The binder covers a mostly helical surface, edged by short loops, on a C_GCAxxG_C_C family protein from Leptolinea. Hydrophobic side chains sit there among charged and polar groups.

Target sequence: MNRVEKAIALHNSGFGCAQSVISVFCEELGVDPVIGQKMALGMGGGIGRSGEVCGALSGGVMVLGLKNGVSSMDGEANKTVKEKVYDLDQEFLKEFKERNGAIRCNDILGFDMNDPEARTVAKEKGIFSRVCNGCIQNSVEILEKMITR

The binder is an antibody Fv with a heavy chain (HC) and a light chain (LC).

Starting sequences: VH: EVQLQESGPSLVKPSQTLSLTCSVTGDSRLLLGWSWIRKFPGNKLEYMGYITSSGSTFYHPSLKSRISITRDTSKNQHYLQLSSVTTEDTATYYCANRFLDYWGEGTLVTVSA VL: DIVLTQSPATLSVTPGDSVSLSCRASQSITKNLHWYQQKSHESPRLLIKYASQLESGIPSRFSGSGSGTDFTLSINSVETEDFGMYFCQQDVIRRYTFGGGTKLEIK

The two are predicted to dock like this:
Amino acid sequence: MNRVEKAIALHNSGFGCAQSVISVFCEELGVDPVIGQKMALGMGGGIGRSGEVCGALSGGVMVLGLKNGVSSMDGEANKTVKEKVYDLDQEFLKEFKERNGAIRCNDILGFDMNDPEARTVAKEKGIFSRVCNGCIQNSVEILEKMITR
Amino acid sequence: EVQLQESGPSLVKPSQTLSLTCSVTGDSRLLLGWSWIRKFPGNKLEYMGYITSSGSTFYHPSLKSRISITRDTSKNQHYLQLSSVTTEDTATYYCANRFLDYWGEGTLVTVSA
Amino acid sequence: DIVLTQSPATLSVTPGDSVSLSCRASQSITKNLHWYQQKSHESPRLLIKYASQLESGIPSRFSGSGSGTDFTLSINSVETEDFGMYFCQQDVIRRYTFGGGTKLEIK
């Protein structure tokens, strides 16, 4: 299975969107998947089901940080790394938004995920899986492109 | 149960603005947002755009300068406006929900001088 | 944009035949592929969602399969009411696209 397929399989087995995205990069990044998954858990549901920033987006930001982030006691080196990582985050966020239409879960879904009636309809129709798996695919594809350059 | 119905003119002159209304009866909360789709002669379907329950819009890039999708929740209505039409905009226009599992009956709009 | 290519363009069959309709995506859409039926003078009707999930009220003779780029709609024992147009549609990105359609017609 490729990274996209692995990430979606993780999500379908109960992992959050952020966990799914970071997990498929852990081996390349030298990170224990369990540690990555623990770090990313709270980002699911747009930060603890608040419907805010999509977990597929925040998980991708974590991947970019893990790939490119190195901190030291040298303040000038830290500034340089921070600026590089922030530029990558902005590029990723722009491409993510272009593909998915928004960056917040509620805006991507088009409804408040905590509205009981809307949530019930969406669950019955499989909308959460359908929308969230698309976001995971888009995040992983953008990251693969960005990491190989 | 939910029903969607398009209404508006069947004939529009070139350079005018095409305006259509989608009226919803029944429990509109089942729809989770609203889409407009058109079918050209020759059976080609084109997704035009949507408006979400939160009011966010997406427009197909090829239509972005000419299209507007709006809503009036007090009337249970959604609107399509397409400006500067040409004969190439002749199509059957459908309203649907965001995820395309509910469709209106469609209305044929002909753009002709 | 993601292009969906349907084949064949026309499929002529006798009622009772079993048929398969193909939809191929220009890039992986995983399982974000949906199938619609449109009969003459009717609006499209959703048959299959998410590649293989049968929509409520759709006869069990319809089924869908596939993942990635290659998808199939199967009809076991075609009935006379099944003749018409069939479209696939993707929603992995917000610029939804439809296939060009397959016409299922009586032989």

Numbering runs sequentially along each chain, and residues without an HC or LC label belong to the target. The structures are computed rather than measured, as is every verdict on whether a swap strengthens, weakens or maintains binding. Each design is built on, and compared with, the best one so far, called the template.

## Design 1

What does LC N32S + LC R94G do?

Computed binding goes down, so the template stays. In CDR-L1, LC Asn32 hydrogen-bonds to the Arg130 backbone, while the shorter serine makes no lasting contact. In CDR-L3, LC Arg94 bonds to the backbones of Glu98, Arg99 and Gly101; glycine loses all these bonds, perhaps through added flexibility. The binder also shifts, and either swap could be responsible.

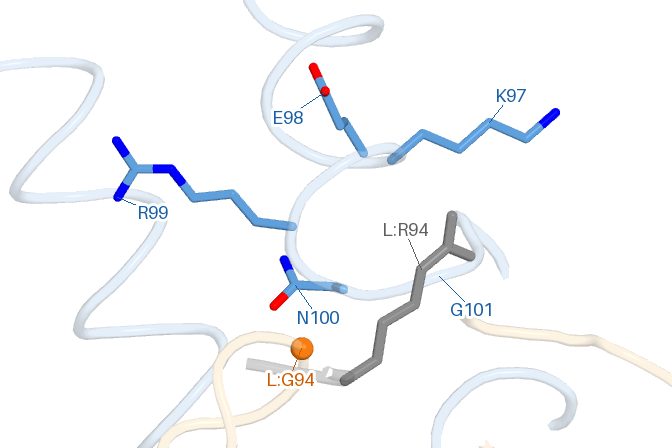
LC R94G, with the old residue in gray, the new in orange and target residues Lys97 to Gly101 in blue. In every panel, a dashed line is a polar contact in that particular model; a bond that most other predictions lack is treated as absent in the text.

## Design 2

How does HC F99I + LC R94N compare?

Predicted binding is about the same, and neither swap is kept. Isoleucine in CDR-H3 retains the phenylalanine's packing on Ile127, loses Val131 and adds a backbone hydrogen bond to Arg130. LC Asn94 preserves the main-chain bond to Arg99, suggesting that this matters more than the arginine side chain.

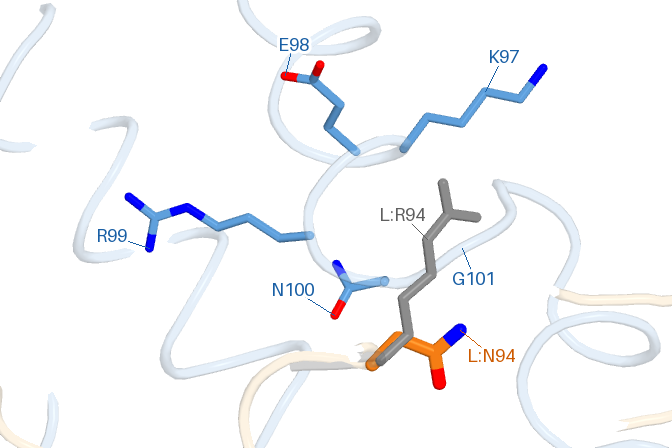
LC R94N beside target residues Lys97 to Gly101.

## Design 3

What follows from LC I29T + LC Y50F?

The pair is expected to hurt badly and is dropped. Phenylalanine in CDR-L2 still lies against Arg130 but lacks tyrosine's hydrogen bond to Asn133. LC residue 29 only grazes Gln137 before and after, yet the binder shifts, taking HC Leu32 off Ala118, Val121 and Ala122. Threonine might disturb the shape of CDR-L1, so the missing bond need not be the cause.

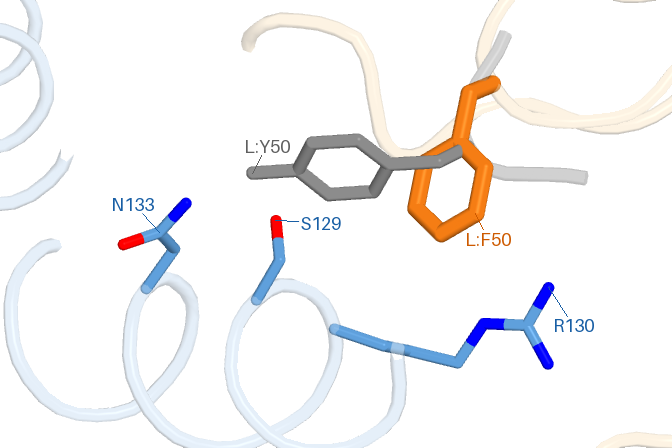
LC Y50F with target Ser129, Arg130 and Asn133.

## Design 4

How does LC T30V + LC N32S fare?

Computed binding goes down sharply, leaving the template in place. Valine keeps the packing of LC Thr30 on Ile8, but has no hydroxyl and loses both the bond and the packing with Gln137. LC Ser32 again misses the Arg130 backbone. Together these losses plausibly loosen CDR-L1.

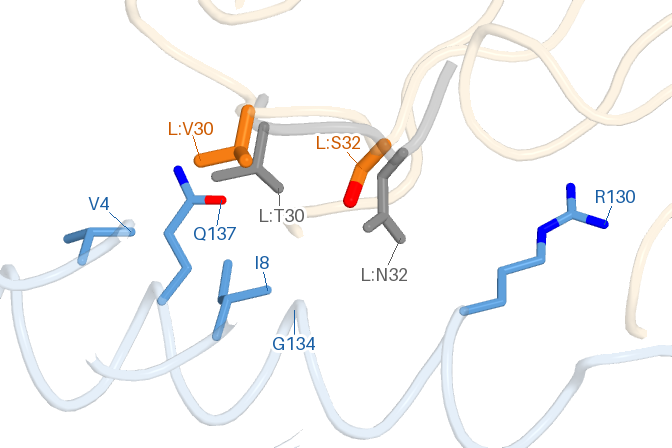
LC T30V + LC N32S facing target Ile8, Arg130 and Gln137.

## Design 5

What happens with LC T30N + LC I93P?

Predicted binding falls far below the template's, and the pair is discarded. LC Thr30 had engaged Ile8 and Gln137, and LC Ile93 had rested against Arg99. The new complex cannot be modelled reliably, so its contacts are unknown. Proline may distort CDR-L3, but that is conjecture.

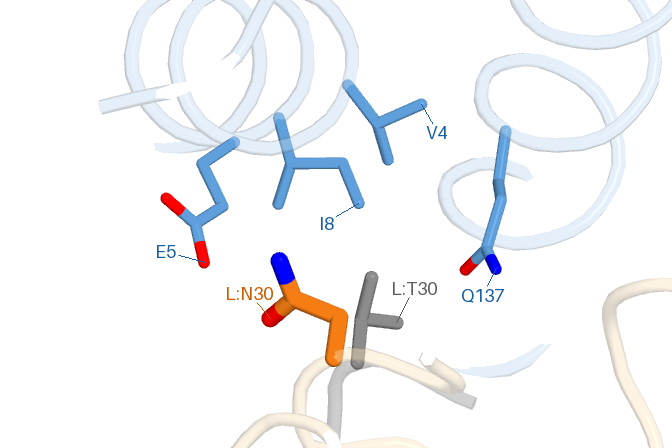
LC T30N near target Val4, Ile8 and Gln137.

## Design 6

Does HC Y102H + LC Y50E change anything?

Computed binding holds roughly steady, and the template is retained. HC residue 102 only brushes Lys125 in either form. LC Glu50 gives up the Asn133 bond while still packing on Arg130. That bond may be dispensable, or a negative charge near the arginine may compensate.

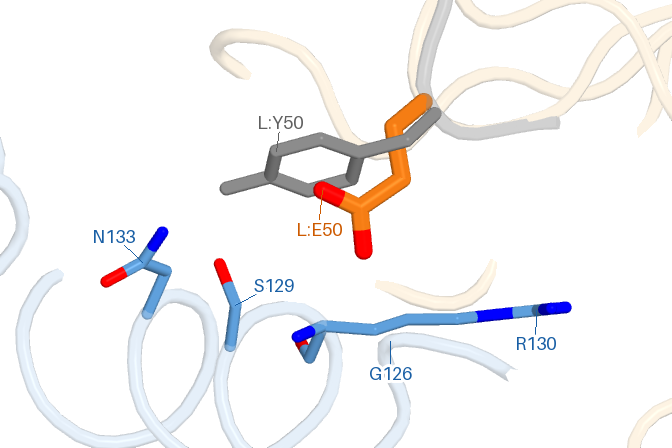
LC Y50E with target Ser129, Arg130 and Asn133.

## Design 7

What is the effect of HC S53T + HC F99H?

The pair is expected to make little difference and is not adopted. HC Thr53 in CDR-H2 keeps serine's main-chain bond to Gly110 and adds another bond there, while HC Ser54 reaches Asp107. HC His99 holds Ile127 but loses Val131. Polar gains may offset the reduced packing.

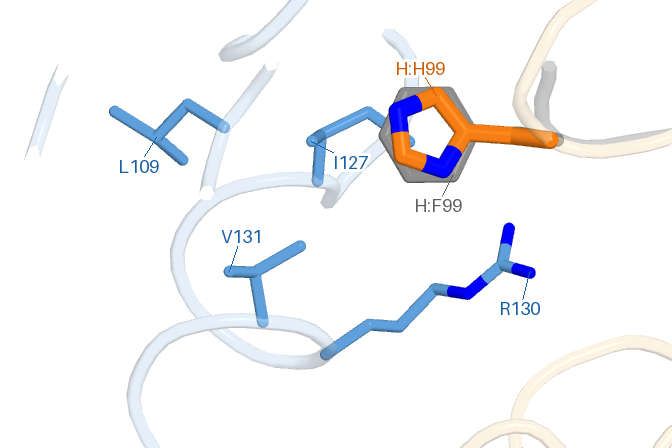
HC F99H among target Leu109, Ile127, Arg130 and Val131.

## Design 8

Where does LC S28T + LC K49R lead?

Computed binding goes down steeply, so both are set aside. LC residue 28 keeps its backbone bond to Gln137. In the framework, LC Lys49 hardly meets the target, whereas arginine bonds to the Lys125 backbone. HC Leu32 loses Val121, but these small changes do not explain so large a drop.

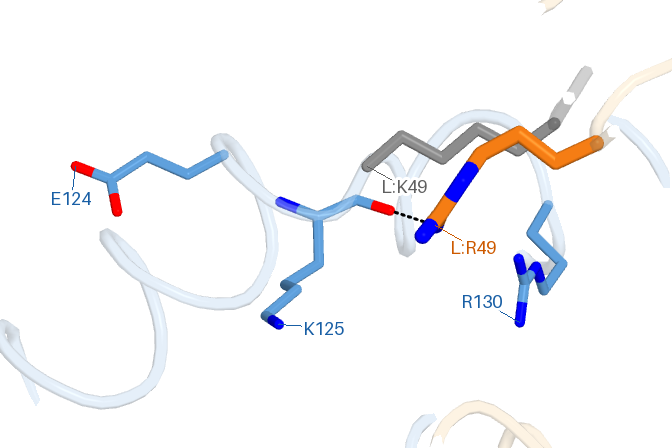
LC K49R near target Glu124, Lys125 and Arg130.

## Design 9

What comes of HC T52S + LC Q53T?

The pair is expected to help, and this design becomes the template. HC Ser52 sits against Gly110 as threonine did, and LC residue 53 has no persistent target contact either way. LC Arg94 even loses its bond to Gly101, so the contacts leave the gain unexplained.

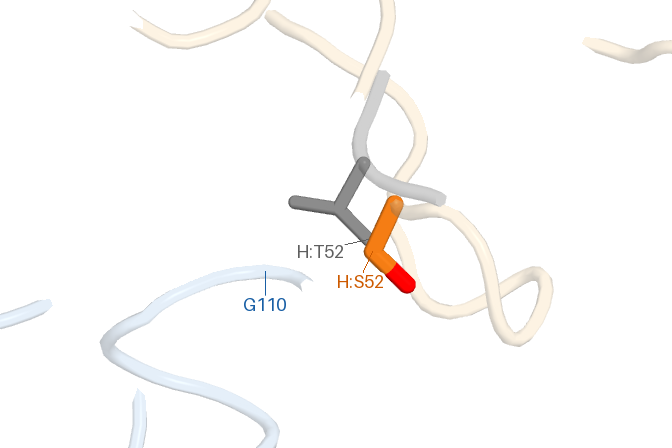
HC T52S beside target Gly110.

## Design 10

How does the template respond to HC L32F + HC S53D?

Computed binding goes up, and both swaps carry forward. In CDR-H1, phenylalanine keeps leucine's contacts with Phe111, Ala118 and Val121 and extends to Ile127. HC Leu30 gains packing on Glu117 and Ala118, and the HC Phe99 backbone bonds to Arg130. Since HC Asp53 loses the Gly110 bond, fuller coverage of the hydrophobic patch seems the likelier cause, though neither swap is tested alone.

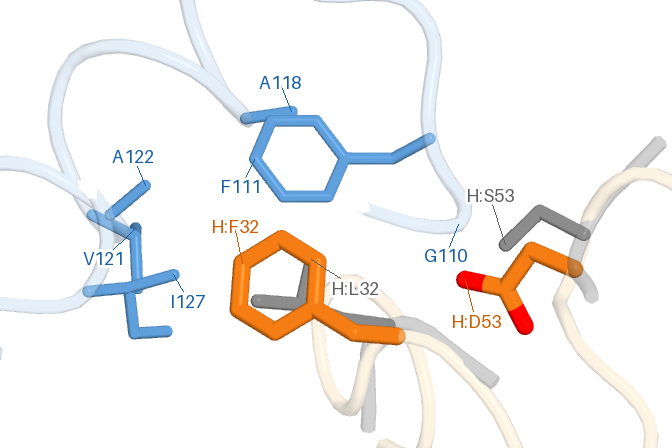
HC L32F + HC S53D with target Gly110, Phe111, Val121 and Ile127.

## Design 11

What does HC D53L + LC D91P bring?

A large loss in predicted binding follows, and the template stands. HC Asp53 had only skimmed Gly110, but LC Asp91 in CDR-L3 had formed a salt bridge with Arg130. No trustworthy placement emerges for the new design. Proline removes the charge and constrains the backbone, making it the stronger suspect.

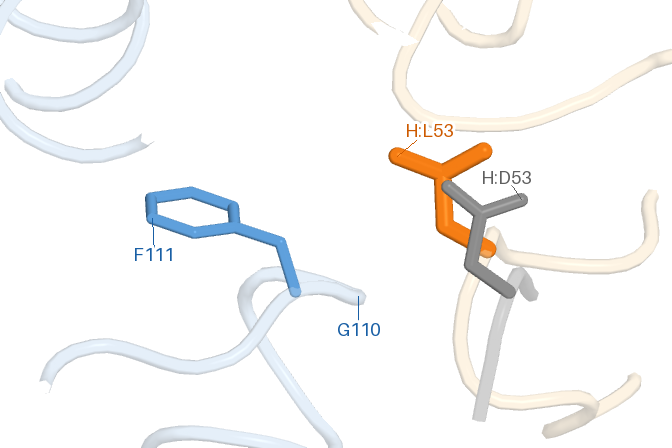
HC D53L near target Gly110 and Phe111.

## Design 12

How does HC L30S + LC S28D turn out?

These swaps are expected to hurt greatly and are left behind. Small, polar serine loses leucine's packing on Glu117, Ala118 and Val121. LC Asp28 keeps the backbone bond to Gln137 but places a negative charge near Glu141. Lost packing and repulsion may both contribute.

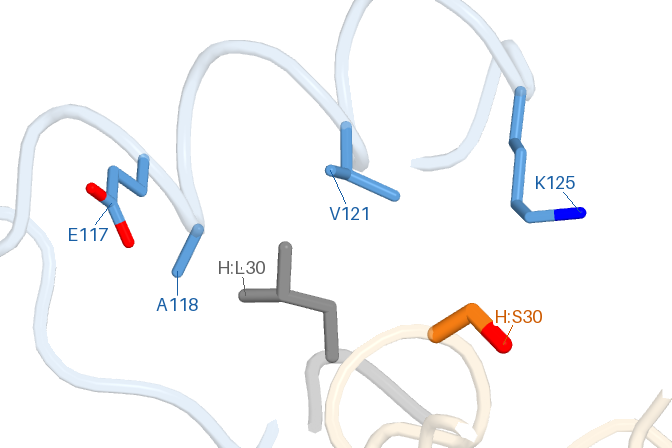
HC L30S facing target Glu117, Ala118, Val121 and Lys125.

## Design 13

What about HC R98W + LC V92N?

Computed binding goes down markedly, and neither swap is retained. Tryptophan in CDR-H3 trades arginine's bond to the Ile108 backbone for packing on Leu109 and Gly110. Asparagine trades valine's packing on Gln137 for a hydrogen bond, keeping the backbone bond to Asn138. LC Thr30 also leaves Ile8. Apparently the new contacts do not repay the losses.

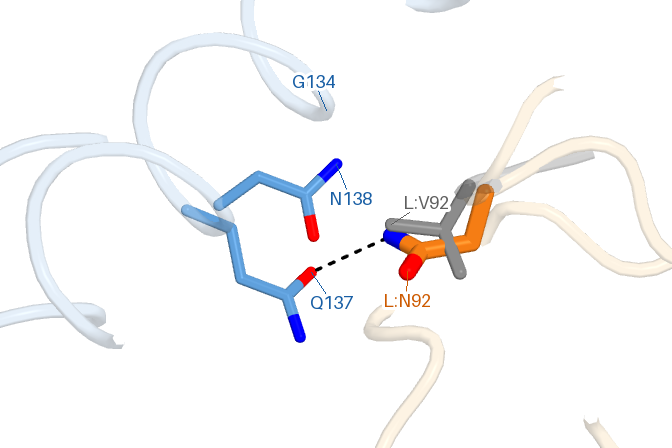
LC V92N with target Gly134, Gln137 and Asn138.

## Design 14

What results from LC R94A + LC Y96A?

Computed binding goes up, making this the template. LC Ala94 keeps the main-chain bond to Arg99 and packing on Asn100, while giving up the Asn100 bond and Gly101 contact. LC residue 96 has no stable target contact in either form. Across the interface, HC Asp53 now bonds to Gly110, and HC Ser54 and HC Ser56 to Asp107. Trimming CDR-L3 may let CDR-H2 settle closer, though the swaps' shares cannot be separated.

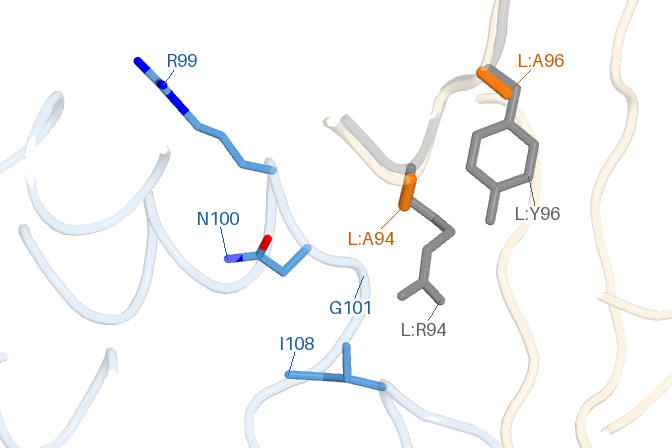
LC R94A + LC Y96A near target Arg99, Asn100, Gly101 and Ile108.

## What the target wants

The best design overall is Design 14, with predicted binding far above the start. It carries HC L32F + HC T52S + HC S53D + LC Q53T + LC R94A + LC Y96A.

Final sequences: VH: EVQLQESGPSLVKPSQTLSLTCSVTGDSRLLFGWSWIRKFPGNKLEYMGYISDSGSTFYHPSLKSRISITRDTSKNQHYLQLSSVTTEDTATYYCANRFLDYWGEGTLVTVSA VL: DIVLTQSPATLSVTPGDSVSLSCRASQSITKNLHWYQQKSHESPRLLIKYASTLESGIPSRFSGSGSGTDFTLSINSVETEDFGMYFCQQDVIARATFGGGTKLEIK

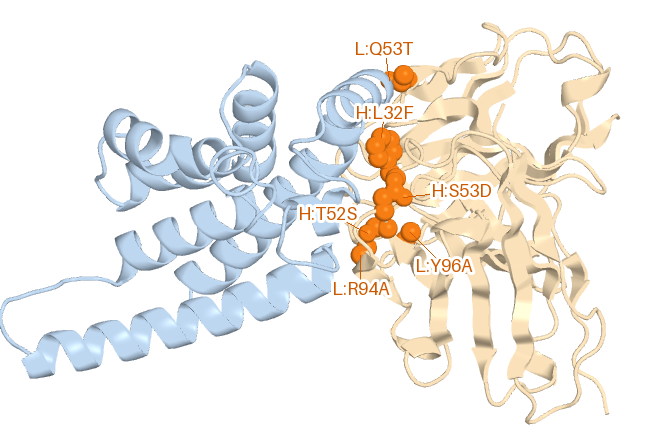
The final complex, with the target pale blue, the binder pale orange and side chains that differ from the start as orange spheres.

Because the swaps come in pairs, preferences at single positions remain inferences. The predictions favor large hydrophobic side chains at HC 30 and HC 32, covering the patch around Phe111, Ala118, Val121 and Ile127. They also favor small polar residues in CDR-H2 near Asp107 and Gly110, and keeping HC Arg98 against the Ile108 backbone. Salt bridges from HC Arg29 to Glu117 and HC Asp101 to Lys125 persist but are untested.

On the light chain, the favored design surrounds Arg130 with LC Asn32, LC His34, LC Tyr50 and acidic LC Asp91, and meets Gln137 with the hydroxyl of LC Thr30 and the packing of LC Val92. LC 94 can be small, provided its backbone still bonds to Arg99. The predictions argue against glycine there, proline at LC 91 or LC 93, serine at LC 32 or HC 30, and a negative charge beside Glu141.